Nanobody design against a DUF7674 protein

The target was a DUF7674 domain-containing protein from Actinomadura, and the sequence used may represent just one domain of it.

Target: MQEIGDVDALKERLWHEFPEARAGIEELERREREFFLEYGEALFVGVYDYISEIFWWEVFEPALRRGDDGLIDRCARFVEVLLGSSSELIREAVDIRVVSHLERWPVVLGFAGPRLHAKLVP

Its binding site was mostly helical, and the starting design, a 125-residue nanobody, met it through CDR3 with some help from CDR2.

Starting nanobody: QVQLVESGGGSVQAGGSLRLSCVASGDTGSINVMGWFRQAPGKEREGVAALSTGSGATYYADSVKGRFTVSLDNAKNTVYLQMNSLKPEDTALYYCAANVYGAFPSLNRGSYDYWGQGTQVTVSA

Numbering runs sequentially along each chain, not by an antibody scheme. The target's helices offered acids such as D49 and E53, bases such as R31 and R97, and hydrophobic residues such as L28, F35, Y48, W57 and I96, while a loop added L43 to V45.

All structures and binding outcomes here were computed, and none was measured. Each variant was made from, and compared with, the best design so far, called the reference. Substitutions were always in the nanobody.

1. Y101->I replaced a CDR3 tyrosine that lay against the target's Y48 and I96. Predicted binding was sharply reduced, and the nanobody could not be placed with confidence. Isoleucine is hydrophobic too, but its short, branched shape probably could not cover the same surface as a flat ring.

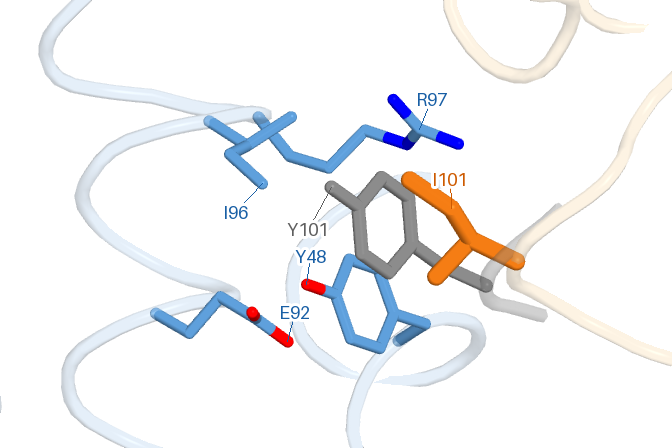
Y101->I near the target's Y48, E92, I96 and R97, with the old side chain gray, the new one orange and target residues blue. In every panel, a dashed line is a polar contact in that particular model; some don't hold up in repeat predictions, and the text doesn't count them.

2. N99->W changed a CDR3 asparagine that hydrogen-bonded to the target's R97. The modelled interaction got much weaker, and no reliable pose emerged. Tryptophan lacks the amide oxygen that can accept a bond from arginine, and its bulk may also have crowded the loop.

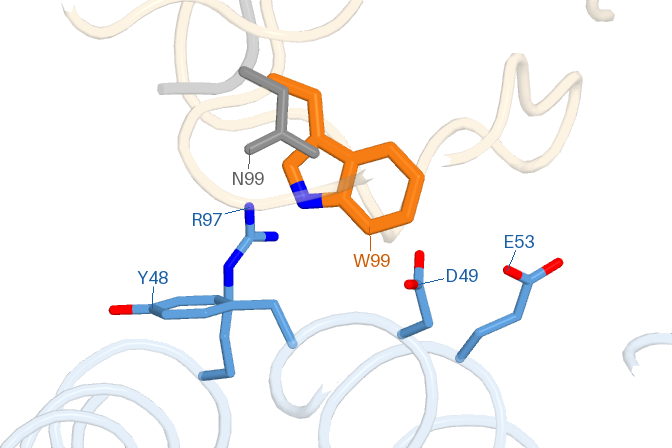
N99->W with the target's Y48, D49, E53 and R97.

3. Y59->V removed a CDR2 ring that rested on the target's R31. Predicted binding was essentially unchanged, so the reference stayed. Valine only grazed R31, which suggested that the ring's packing had contributed little.

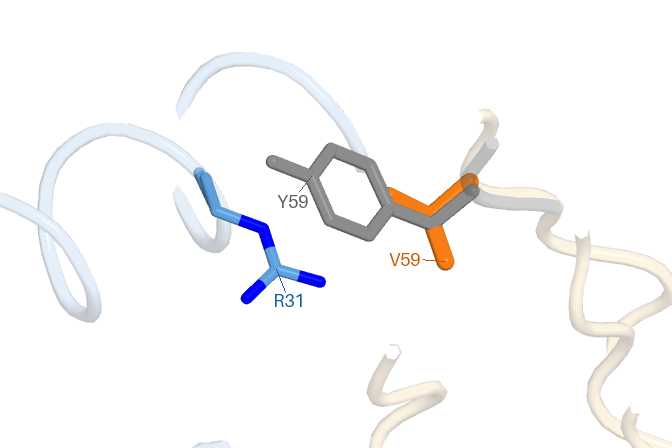
Y59->V beside the target's R31.

4. Y101->L + N108->W + S111->W altered CDR3 at three places. On the target, the tyrosine had touched Y48 and I96, the asparagine had bonded to E53 and leaned on W57, and the serine had bonded to S52, E53 and, through a backbone contact, R97. This variant was far inferior by the score and had no dependable pose. Losing the tyrosine or forcing large rings into a polar network could each have been responsible.

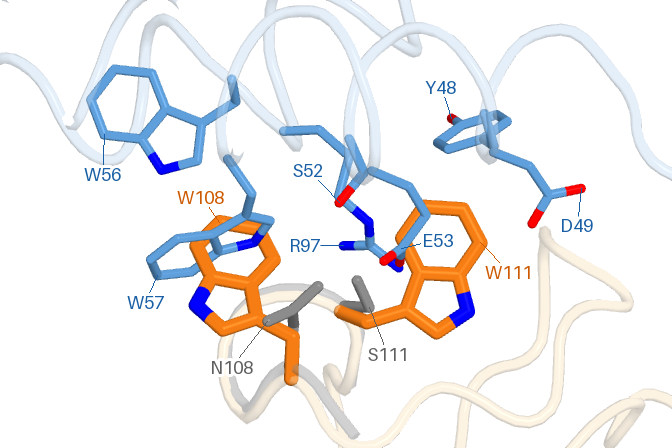
S111->W and N108->W laid onto the earlier design's pose, near target residues including S52, E53, W57 and R97.

5. N108->H on its own replaced the asparagine that met the target's E53 and W57. The variant was predicted to bind more tightly and became the reference. Histidine kept the packing on W57 without the bond to E53, and the nanobody's S55 gained contact with the target's F35. A compact polar ring may have suited a tryptophan face bordered by acids.

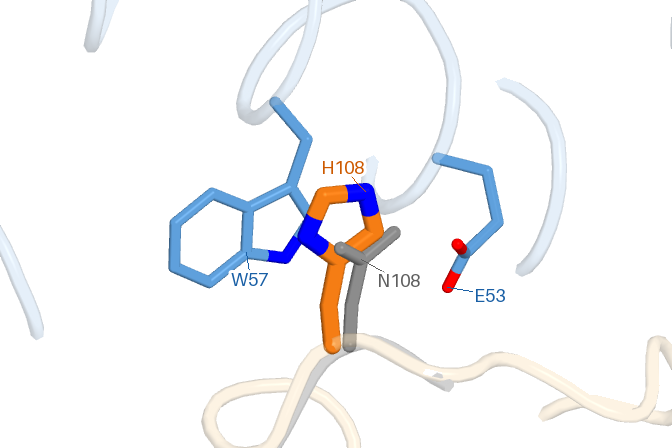
N108->H with the target's E53 and W57.

6. Y101->W put a larger ring where tyrosine met the target's Y48 and I96. The modelled interaction got weaker. Tryptophan kept both partners and also reached the target's E92 and R97, so touching more residues did not mean a better fit. It cost less than isoleucine had, which hinted that the site preferred an aromatic ring of tyrosine's size.

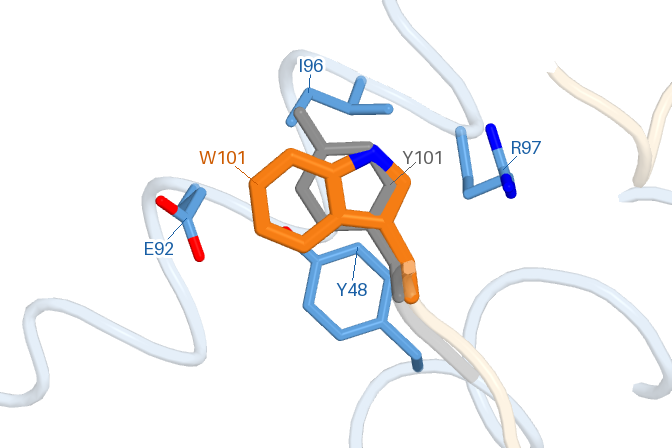
Y101->W among the target's Y48, E92, I96 and R97.

7. H108->G removed the side chain that lay on the target's W57. Predicted binding fell steeply. Glycine made a backbone hydrogen bond to the target's E53, and CDR2 picked up the target's Y39, but the nanobody's S55, N99 and A103 lost their respective links to F35, R97 and D49. Without the ring, and with a more flexible backbone, the loop probably sat differently.

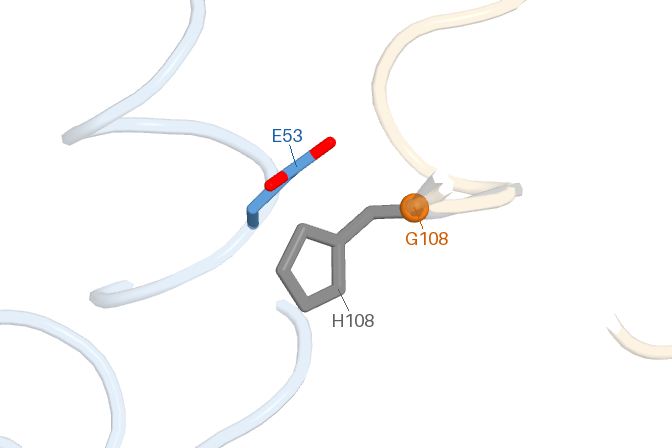
H108->G near the target's E53, with the old binder laid onto the new pose.

8. Y101->M + F104->N + S111->R changed the tyrosine on the target's Y48 and I96, a phenylalanine set among its L28, R31, V45, D49 and E53, and a serine bonded to its S52, E53, W57 and R97. The variant was predicted to bind far more weakly, and its placement was uncertain. Two aromatic contacts and a small polar residue went at once, so no single cause could be assigned.

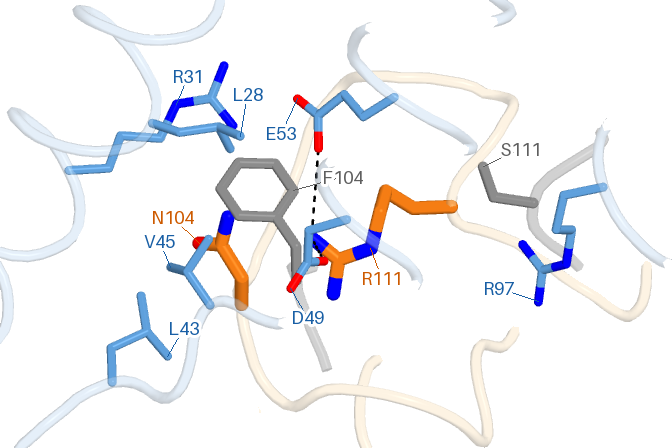
F104->N and S111->R near target residues including L28, R31, D49, E53 and R97.

9. H108->Y offered the target's W57 a longer ring in place of histidine. The result was inferior by the score. Tyrosine packed against the target's E53 and W57 and bonded to its E58, and CDR2 again reached Y39. However, the nanobody's S55 left F35, and its A103 and F104 both lost backbone bonds to the target's D49. Accommodating the ring seemed to cost more than the new contacts returned.

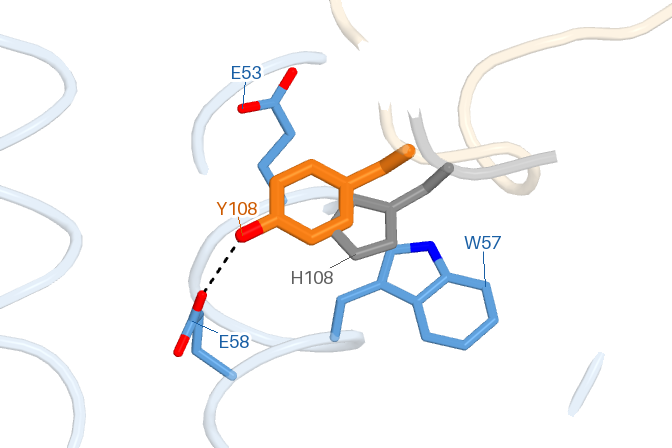
H108->Y with the target's E53, W57 and E58.

10. A57->V + G102->R + F104->R replaced a CDR2 alanine on the target's F35 and L43, a glycine that brushed its Y48 and D49, and the phenylalanine between its L28, R31 and neighboring acids. The modelled interaction became much weaker, with no trustworthy pose. Arginines might seem to suit those acids, but here they may have lacked room or been repelled by the target's R31. The valine's share was unknown.

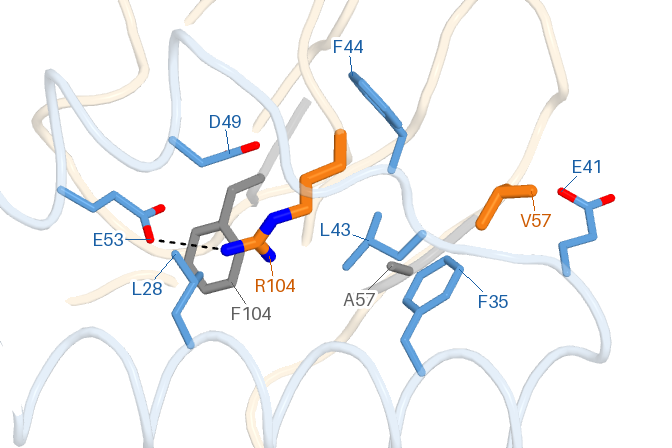
F104->R and A57->V near target residues including L28, F35, L43, D49 and E53.

11. Y101->I was tried again, now with histidine at 108, and the tyrosine it replaced still lay on the target's Y48 and I96. Predicted binding was greatly reduced, and the pose was again unresolved. The histidine evidently could not make up for the missing ring.

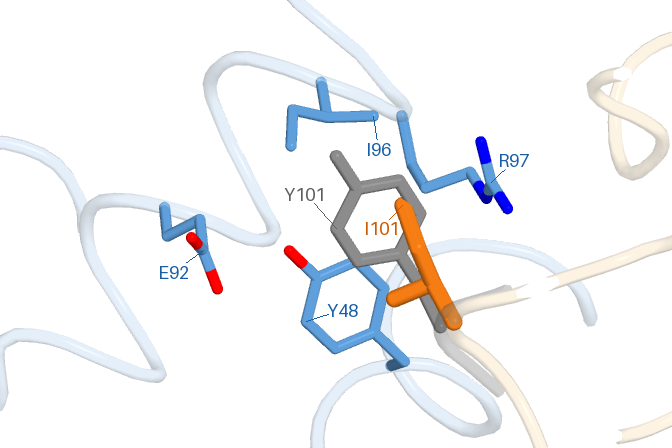
Y101->I in the H108 background, with the target's Y48, E92, I96 and R97.

12. S55->K + N99->Y + S111->Y enlarged three small residues. On the target, S55 had touched F35 and L43, N99 had bonded to R97, and S111 had bonded to S52, E53, W57 and R97. The variant proved far inferior by the score and could not be positioned reliably. Crowding and broken hydrogen bonds were plausible causes, though the substitutions were not separated.

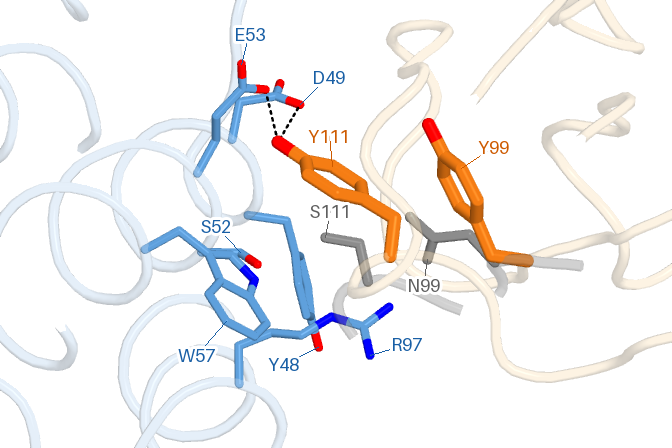
S111->Y and N99->Y near target residues including S52, E53, W57 and R97.

13. Y59->D put an acid where tyrosine rested on the target's R31. Predicted binding improved, and this became the reference. Aspartate formed a salt bridge with R31. Since valine had made little difference here, the gain probably came from charge pairing rather than from removing the ring.

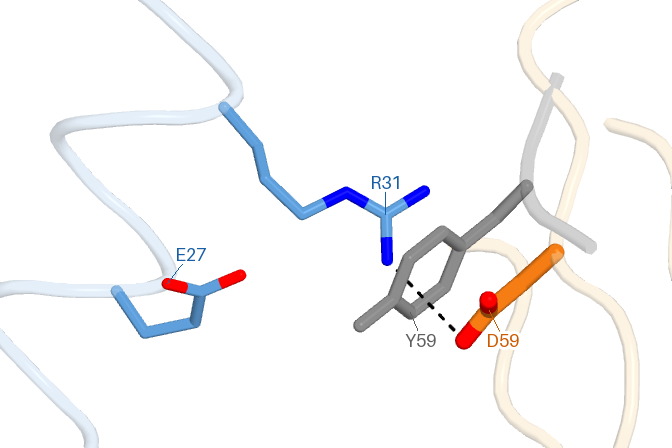
Y59->D with the target's E27 and R31.

14. H108->F exchanged the histidine on the target's W57 for a nonpolar ring. The modelled interaction weakened greatly. Phenylalanine found no lasting partner, and although the nanobody's F104 gained the target's E32 and V45, it lost packing on D49. The bonds from the nanobody's T58 to R31 and N99 to R97 also went. Given the glycine and tyrosine results, position 108 seemed to need a side chain both compact and polar.

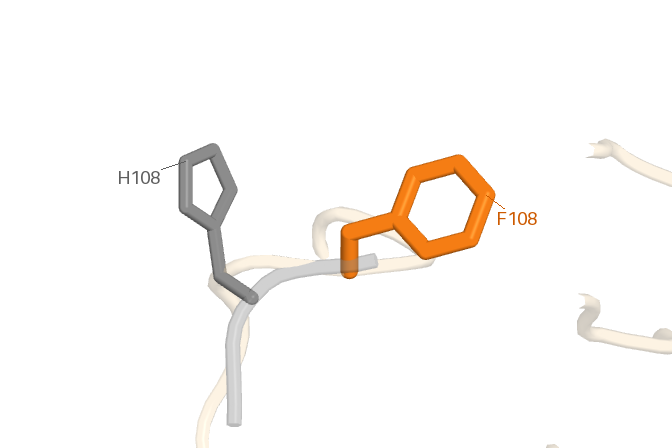
H108->F with the old binder laid onto the new pose, and no target residue close enough to be drawn.

15. S106->K replaced a CDR3 serine that hydrogen-bonded to the target's E53. The variant was predicted to bind much more weakly, and no convincing pose was found. Lysine could in principle pair with glutamate, but it was probably too long for a spot that a short hydroxyl side chain had filled.

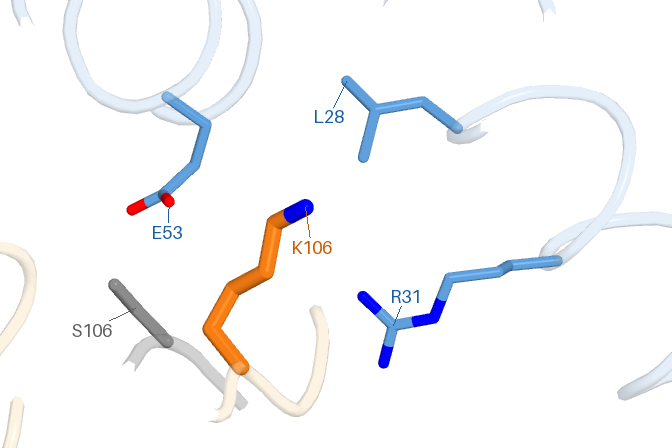
S106->K near the target's L28, R31 and E53.

16. D59->Y + F104->L + G110->D changed the aspartate paired with the target's R31, the phenylalanine against its L28, R31, D49 and E53, and a glycine that only skimmed its W57, R97 and H101. The modelled interaction got stronger, and the variant became the reference. Tyrosine traded the salt bridge for packing, while leucine kept the phenylalanine's partners and the backbone bond to D49. The new D110 packed against the target's W56, W57 and H101, hydrogen-bonded to W56 and, through a backbone contact, H101, and formed a salt bridge with the target's R104. The nanobody's H108 gained bonds to E53 and W57, and its P105 a backbone bond to R31, while its T58 and S111 lost bonds to R31 and W57, respectively. D110's contacts offered a plausible explanation, but no variant isolated it.

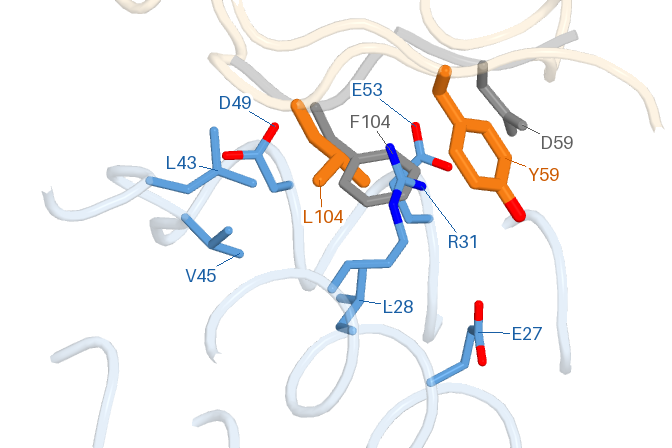
F104->L and D59->Y near target residues including L28, R31, D49 and E53.

17. Y101->M put a flexible chain in place of the ring on the target's Y48 and I96. Predicted binding was heavily reduced. Methionine touched the target's Y48 and R97 but not I96, and the nanobody's D110 lost its backbone bond to the target's H101 and its salt bridge to R104. The tyrosine may therefore have helped hold the rest of CDR3 in position.

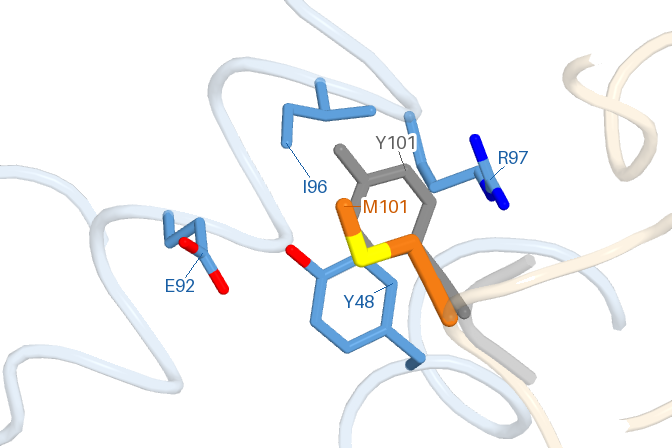
Y101->M with the target's Y48, E92, I96 and R97.

The best design overall was variant 16, which carried N108->H + F104->L + G110->D, with position 59 back at tyrosine. It was predicted to bind far more tightly than the start, and its interface was modelled with confidence.

Final nanobody: QVQLVESGGGSVQAGGSLRLSCVASGDTGSINVMGWFRQAPGKEREGVAALSTGSGATYYADSVKGRFTVSLDNAKNTVYLQMNSLKPEDTALYYCAANVYGALPSLHRDSYDYWGQGTQVTVSA

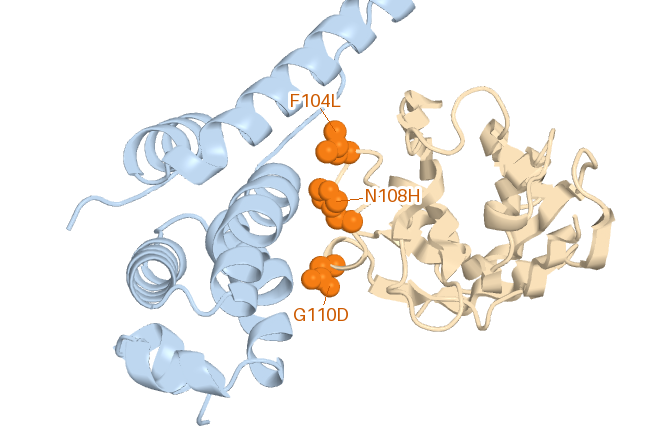
The whole final complex, with the target pale blue, the binder pale orange and side chains that differ from the start as orange spheres.

The predictions favored an interface carried by CDR3. They preferred tyrosine at nanobody position 101, against the target's Y48 and I96, and a compact polar ring at 108, against W57. Position 104 held leucine or phenylalanine near the target's L28 and R31, with a backbone bond to D49. The short polar N99, S106 and S111 served the target's S52, E53 and R97, and the nanobody's D113 paired with R97.

At the edges, the predictions favored acids facing target arginines. Aspartate at 59 helped by itself opposite R31, and aspartate at 110 reached the target's R104 in the best design, though the two were never combined. The target's R65 paired with the framework's E44 but also lay near the nanobody's R109, a possible repulsion that went untested.

The predictions argued against aliphatic or larger residues at 101, against glycine, phenylalanine or tyrosine at 108, and against tryptophan at 99 or lysine at 106. Bulky residues at 111 and polar ones at 104 also looked unfavorable, though they were seen only in combinations. Extra contacts were of little use when the loop's existing bonds were lost along the way.